# Nanobody changes at the interface with a Mesorhizobium DUF6894 protein

The nanobody (VHH) covers one side of a helix, the neighbouring strands and nearby loops on a DUF6894 domain-containing protein from Mesorhizobium. This surface mixes hydrophobic side chains with lysines and aspartates.

Target sequence: MLRFHFDLAYGGDVYHDAMGTALPDVKKAKDRAFEIVSKLVEKKCQDIACTVRDANGKRLMQITVDGDQTQIGTLPNRAR

Starting nanobody: QVQLVESGGGVVQPGRSLRLSCAASGSTNNILIMGWYRQAPGKQRELVASIKVIGKKINYADSVKGRFTISRDNSKNTMYLQMNSLKPEDTAVYYCYALKYDTSDGDDDGEYDYWGQGTQVTVSS

The two are predicted to dock like this:
């Protein structure tokens, strides 16, 4: 089990995830970010961002939804 | 890792209706877009209708607007195409399509296209 943090922004507010969540691996953390974003869209939240961080604070993925546009960013170009 | 299976094609007279279904199975999480493409003999494959899964925005090709309706049953991972007022020019093989974001432990995440095998729709007198 590894610890991951899911920082959220929506509706002009920012929510820092200090406690985090224990998950088996990075893939599970990335999949959870999609689940979180999907739920926020279902609740009609606007200007959504979900950032996945590891225990060291390294950003692993960011999902943003602006209107009907979804963008997904991952590690920098030097990803292995 | 996503399997798409179409059904509902057939031979019908002009002016009649058909309903196509596409069942998605396997690793169906993180699908970004689902849609229908068609390919008539001697032509390039073209988009007919699509749904962005997040936000549920729908797009139609101009040639089918007002006649075709795409819908999705999220609880069953099934997509539908209701085709009304069929014309001979709608004759084609219809393909179910999905764009999925495949996640990984590493750095080989990406968007991948998945296609069904196609179902024939023939509109003739």
């Amino acid at each position: 089990m590894l610890r991951f943090h899911f920082d959220l922004a929506y509706g002009g507010d920012v929510y820092h995830d200090a406690m985090g969540t224990a998950l088996p691996d990075v893939k599970k953390a990335k999949d959870r970010a999609f689940e979180i974003v999907s739920k926020l869209v279902e609740k009609k939240c606007q200007d959504i961002a979900c950032t996945v961080r590891d225990a060291n604070g390294k950003r692993l993925m960011q999902i943003t939804v602006d209107g009907d546009q979804t963008q997904i960013g991952t590690l920098p170009n030097r990803a292995r | 890792q996503v399997q798409l299976v179409e059904s509902g094609g057939g031979v019908v007279q002009p002016g009649r209706s058909l309903r196509l279904s596409c069942a998605a199975s396997g690793s169906t999480n993180n699908i970004l877009i689902m849609g229908w493409y068609r390919q008539a003999p001697g032509k390039q494959r073209e988009l007919v209708a699509s749904i962005k899964v997040i936000g549920k925005k729908i797009n139609y090709a101009d040639s089918v607007k007002g006649r075709f309706t795409i819908s999705r049953d999220n609880s069953k991972n099934t997509m539908y195409l209701q085709m009304n007022s069929l014309k001979p020019e709608d004759t084609a093989v219809y393909y179910c399509y999905a764009l999925k974001y495949d996640t990984s432990d590493g750095d080989d995440d990406g968007e991948y296209d998945y296609w069904g095998q196609g179902t024939q729709v023939t509109v003739s007198s």

All structures and outcomes here are computed rather than measured, with each effect reflecting how a structure prediction model rates the interface. Residues are numbered sequentially along each chain, not by an antibody scheme. Each design is built from, and compared with, the best one so far, called the reference.

## L99K, S104T and D107E

In the binder's CDR3, L99 has no steady target contact, S104 makes a backbone hydrogen bond to target K30, and D107 rests against target R80. The design is predicted to bind better and becomes the reference.

T104 keeps the backbone bond, neither K99 nor E107 holds a steady contact, and binder T103 stops packing against target D31. These contacts do not explain the gain.

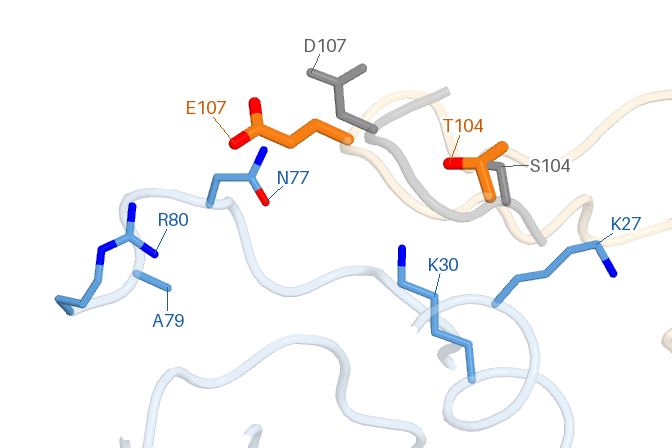
S104T and D107E near target K27, K30 and R80, with old side chains gray, new ones orange and target residues blue. Each close-up shows one of several predicted models, with close polar atoms joined by dashes; the discussion ignores those that don't recur across predictions.

## N29F, T104A and E107P

Binder N29, in CDR1, hydrogen-bonds to target D31, while T104 bonds through its backbone to target K30 and E107 has no lasting partner. Predicted binding is worse, so the reference stays.

F29 lies against target D31, F34 and E35, A104 keeps the backbone bond, and binder I54 reaches target V65. The added packing may not repay the lost hydrogen bond, or proline may constrain CDR3 unfavorably.

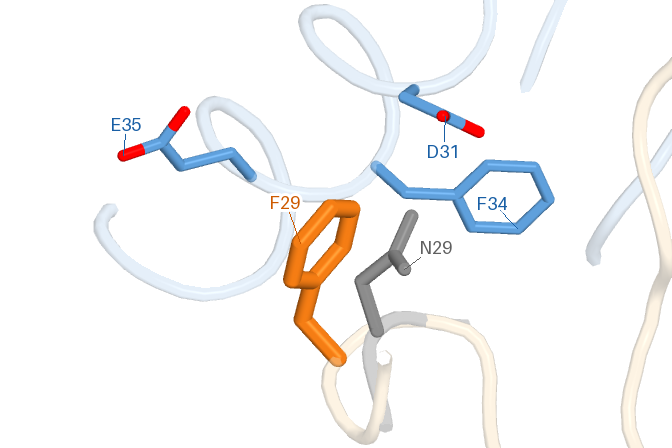
N29F beside target D31, F34 and E35, with the old binder laid onto the new pose.

## N30V, K52V and E111L

Binder N30 hydrogen-bonds to target D31 and sits against F34. K52, in CDR2, bonds to the backbone of target D68, and E111 grazes target I72. This design is predicted to bind far worse and is dropped.

The model cannot place the nanobody with confidence, so new contacts are unknown. Valine side chains cannot supply either hydrogen bond, which is a plausible cause.

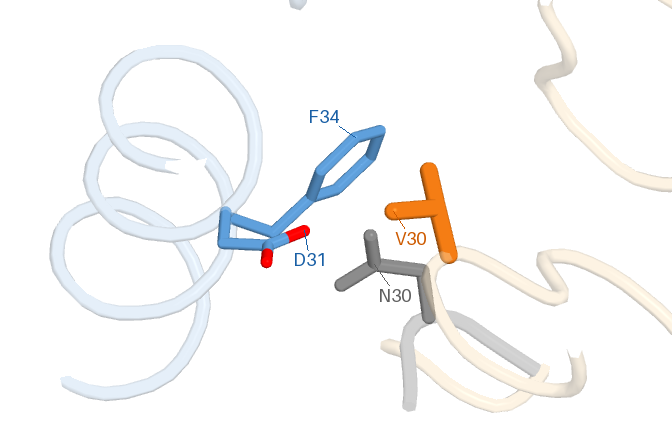
N30V with target D31 and F34.

## N30Y and G55W

Aromatic rings replace binder N30, the partner of target D31 and F34, and CDR2's G55, which just brushes target V41. The pair is predicted to bind far worse, and neither change is kept.

No reliable binding geometry emerges. Tyrosine may be too large to reproduce asparagine's fit against the helix, though the tryptophan could also contribute.

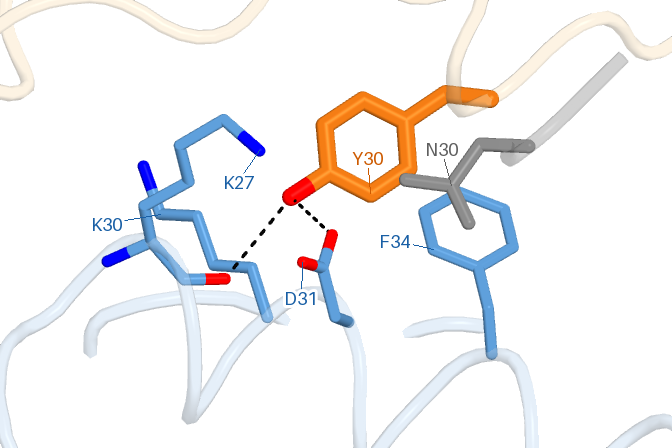
N30Y with target K27, K30, D31 and F34.

## Y101Q, T103F and E111W

Binder Y101 lies on the target's hydrophobic patch of F34, M61 and I72. T103 hydrogen-bonds to target K27 and D31 and leans on K30, while E111 lightly touches target I72. Modelled binding is far worse, leaving the reference in place.

The complex is too uncertain to read. Taking a ring off the hydrophobic patch and putting one among charged residues probably mismatches both sites.

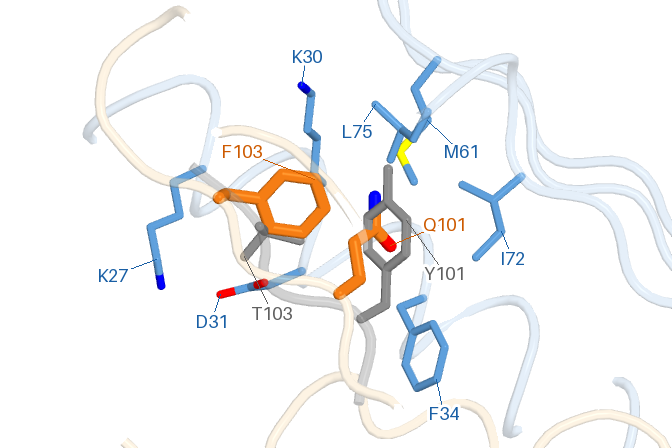
Y101Q and T103F with target K27, K30, D31, F34, M61 and I72.

## T28L and I31L

Neither T28 nor I31, both in the binder's CDR1, makes steady contact with the target. With leucine at both positions, the nanobody is predicted to bind better, and it becomes the reference.

The leucines make no steady contact either, so the interface offers no direct explanation. An effect on the loop's shape around binder N30 is possible.

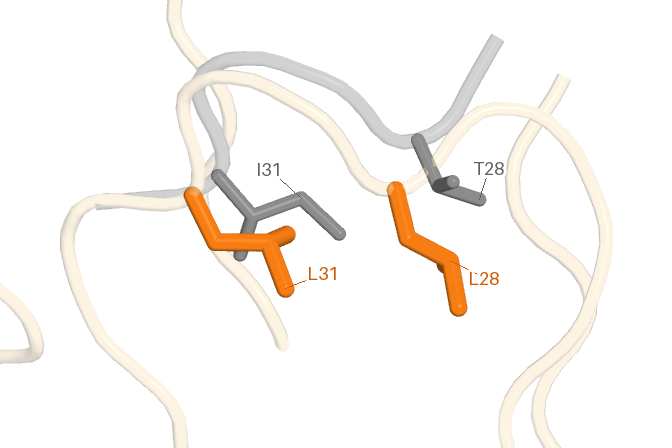
T28L and I31L, with no target residue close enough to be drawn.

## N29I and G55W

In this reference, binder N29 only skims target D31, and G55 skims target V41. The design is predicted to bind worse and is set aside.

I29 packs against target D31, and W55 spreads over target V41, V65, G67 and D68. Binder K52, however, loses its hydrogen bond to the D68 backbone. The bulky ring may disturb CDR2's fit by more than its extra packing is worth, although its effect is not isolated.

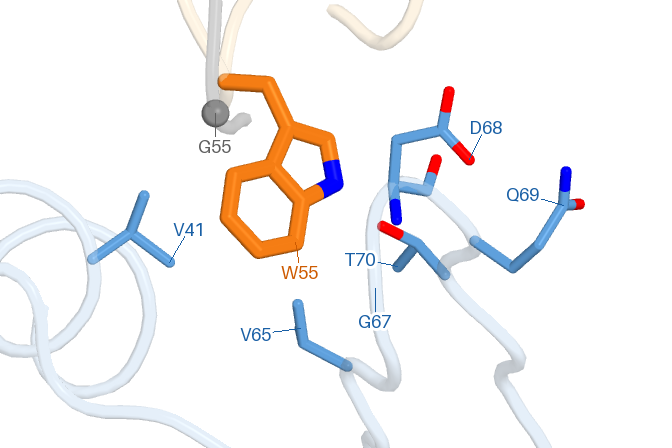
G55W with target V41, V65, G67 and D68.

## G106S and D109Y

Binder G106 makes a backbone hydrogen bond to target K30. D109 forms a salt bridge with the same lysine and packs against it and target T74. The result is predicted to bind far worse, and the reference holds.

The nanobody has no dependable placement. Tyrosine removes the negative charge paired with K30, a likely cost, and losing glycine's flexibility may add to it.

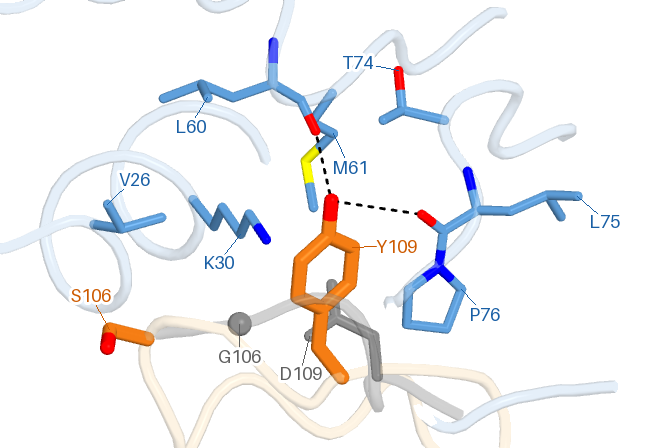
G106S and D109Y with target V26, K30, M61 and T74.

## N30Y, K52R and G55Y

Binder N30 contacts target D31 and F34, and G55 grazes target V41. K52 now has a salt bridge to target D68 as well as the bond to its backbone. Binding is predicted to be far worse, so the changes are discarded.

No trustworthy arrangement is found. Arginine preserves the positive charge, so suspicion falls more on the tyrosines, especially as N30Y also appears in an earlier large loss.

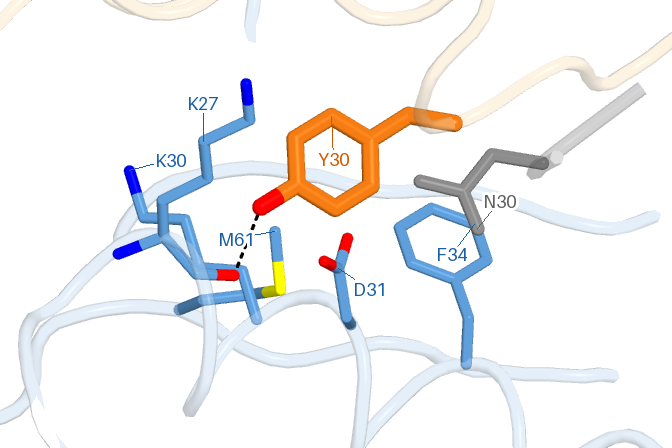
N30Y with target K30, D31, F34 and M61.

## T104Q and G106E

Binder T104 and G106 both hydrogen-bond to target K30 through their backbones. This design is predicted to bind worse and is not carried forward.

Q104 and E106 retain those bonds, so the contacts leave the decline unexplained. The longer side chains may suit the loop's conformation less well.

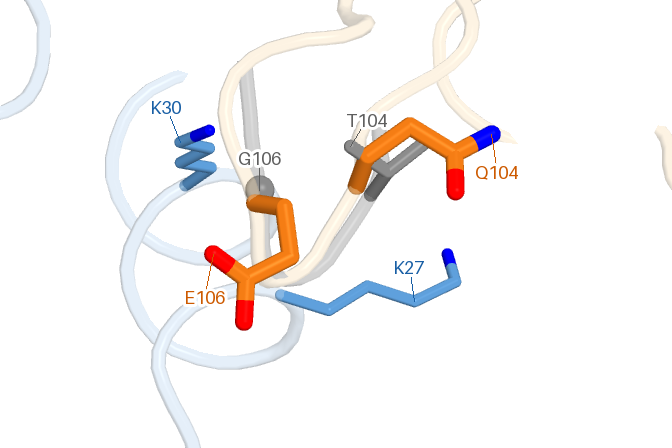
T104Q and G106E with target K27 and K30.

## N30S and D105I

Binder N30 engages target D31 and F34. D105 hydrogen-bonds to the backbone of target V26 and K27, while lying against the like-charged target D25. Predicted binding is far worse, and the reference is unchanged.

The model settles on no convincing complex. Isoleucine removes a possible repulsion but also the side chain's hydrogen bonding, and serine may be too short to stand in for asparagine.

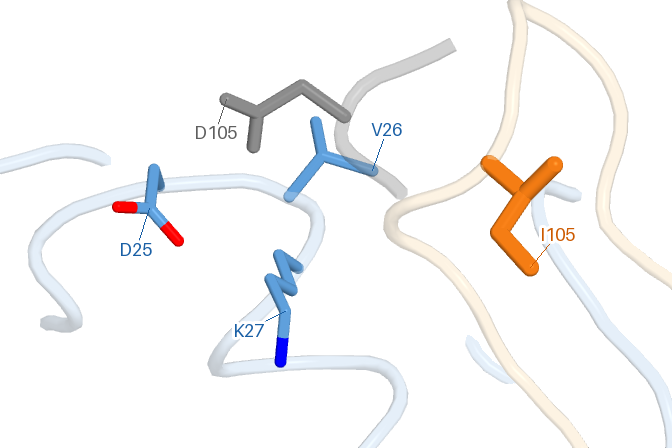
D105I with target D25, V26 and K27, the variant laid onto the earlier design's pose.

## K52R and Y101N

Binder K52 pairs with target D68, and Y101 covers target F34, M61 and I72. The design is predicted to bind far worse and is dropped.

Its contacts cannot be read reliably. A small, polar asparagine probably covers the hydrophobic patch poorly, though arginine's different shape could also matter.

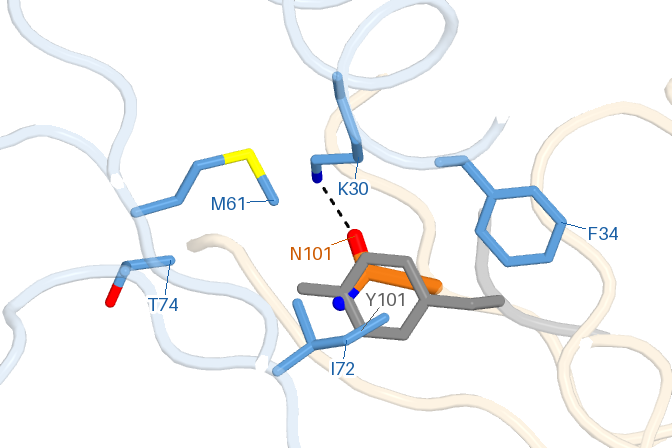
Y101N with target F34, M61 and I72.

## N30D, G55S and D109R

Binder N30 bonds to target D31 and touches F34, G55 brushes target V41, and D109 meets target K30 and T74. Together the changes give far worse predicted binding, and none is kept.

Placement on the target is uncertain. Charge repulsion is a reasonable inference, since the changes would put an acid beside target D31 and a base beside target K30.

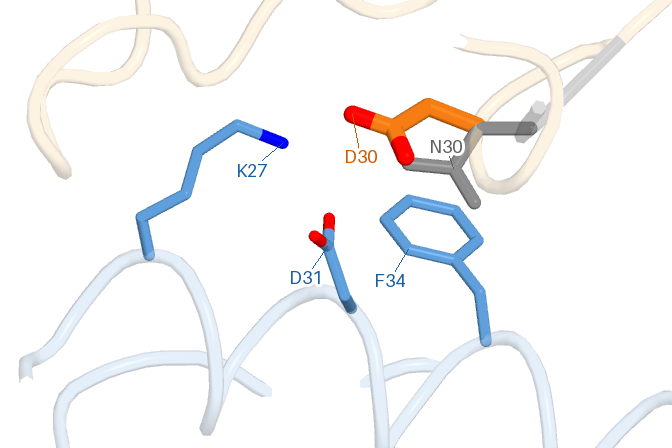
N30D with target K27, D31 and F34.

## N29Y and N30Y

Binder N29 has only glancing contact with target D31, whereas N30 hydrogen-bonds to it and rests on target F34. The double tyrosine design is predicted to bind far worse, so the reference stands.

Again there is no credible docked structure. The outcome fits a need for asparagine's size and hydrogen bonding at position 30, though adjacent rings could also crowd CDR1.

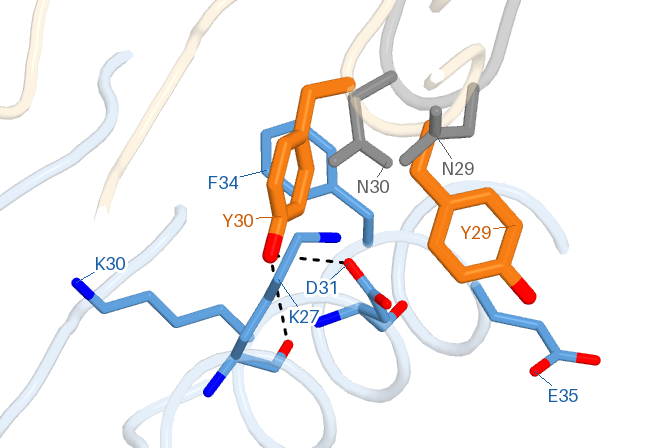
N29Y and N30Y with target D31, F34 and E35.

## G55T

Binder G55, at the edge of contact with target V41, is changed alone. The design is predicted to bind better and becomes the reference.

T55 packs against target D68, and neighbouring binder I54 shifts from target V41 to F34. Threonine seems large enough to add useful contact while avoiding the disturbance that tryptophan may cause.

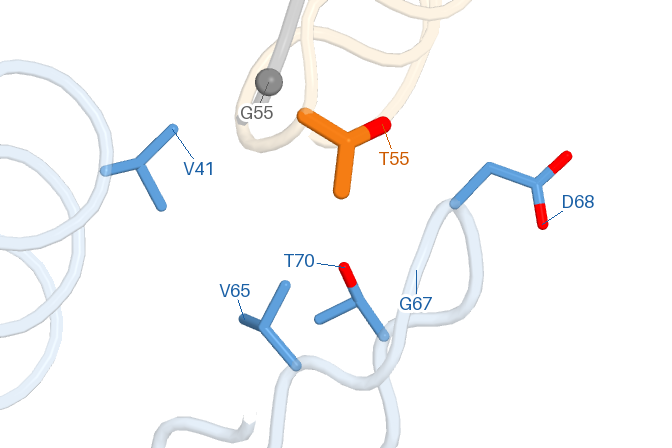
G55T with target V41, V65, G67 and D68.

## Y101R

The only change is at binder Y101, whose ring rests on target F34, M61 and I72. With arginine there, the nanobody is predicted to bind far worse, and the tyrosine stays.

The model finds no convincing way to dock it. This loss belongs to position 101 alone: like glutamine and asparagine, a charged arginine is probably a poor substitute for a ring on hydrophobic side chains.

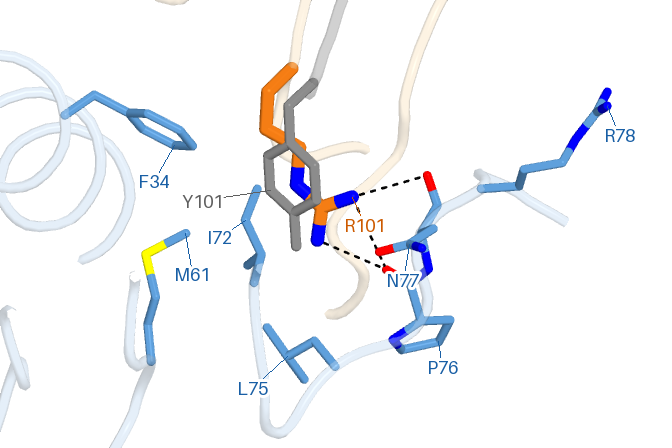
Y101R with target F34, M61, I72 and L75.

## T28L, I31L, G55T, L99K, S104T and D107E together

The best design overall is the reference left by G55T, which carries these six changes. It is predicted to bind far better than the starting nanobody, with moderate confidence in the modelled interface.

Final nanobody: QVQLVESGGGVVQPGRSLRLSCAASGSLNNLLIMGWYRQAPGKQRELVASIKVITKKINYADSVKGRFTISRDNSKNTMYLQMNSLKPEDTAVYYCYAKKYDTTDGEDDGEYDYWGQGTQVTVSS

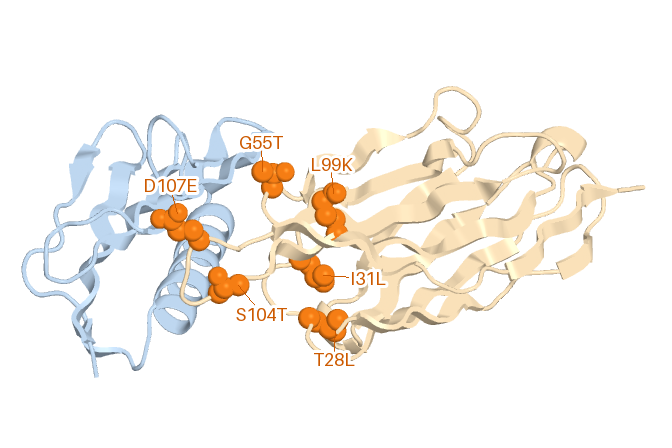
The whole final complex, with the target pale blue, the binder pale orange and side chains that differ from the start as orange spheres.

The predictions favor a binder that covers the target's hydrophobic patch and meets the nearby charges with polar partners. The clearest case is the aromatic binder Y101 over target F34, M61 and I72. They also favor keeping binder N30 against target D31 and F34, and the acidic D109 beside target K30. Every design replacing either is predicted to bind far worse, although neither is changed alone.

With less direct support, they favor small polar side chains at binder T103 and D105, which hydrogen-bond around the start of the target helix, and glycine at 106. In CDR2, they favor a compact threonine at 55 against target D68, with binder K57 forming a salt bridge to D68 and I54 resting on target F34.

The changes to avoid, on these predictions, are nonaromatic polar or charged residues at binder position 101, bulky rings at 29, 30 or 55, and trading hydrogen bonds or salt bridges for extra packing.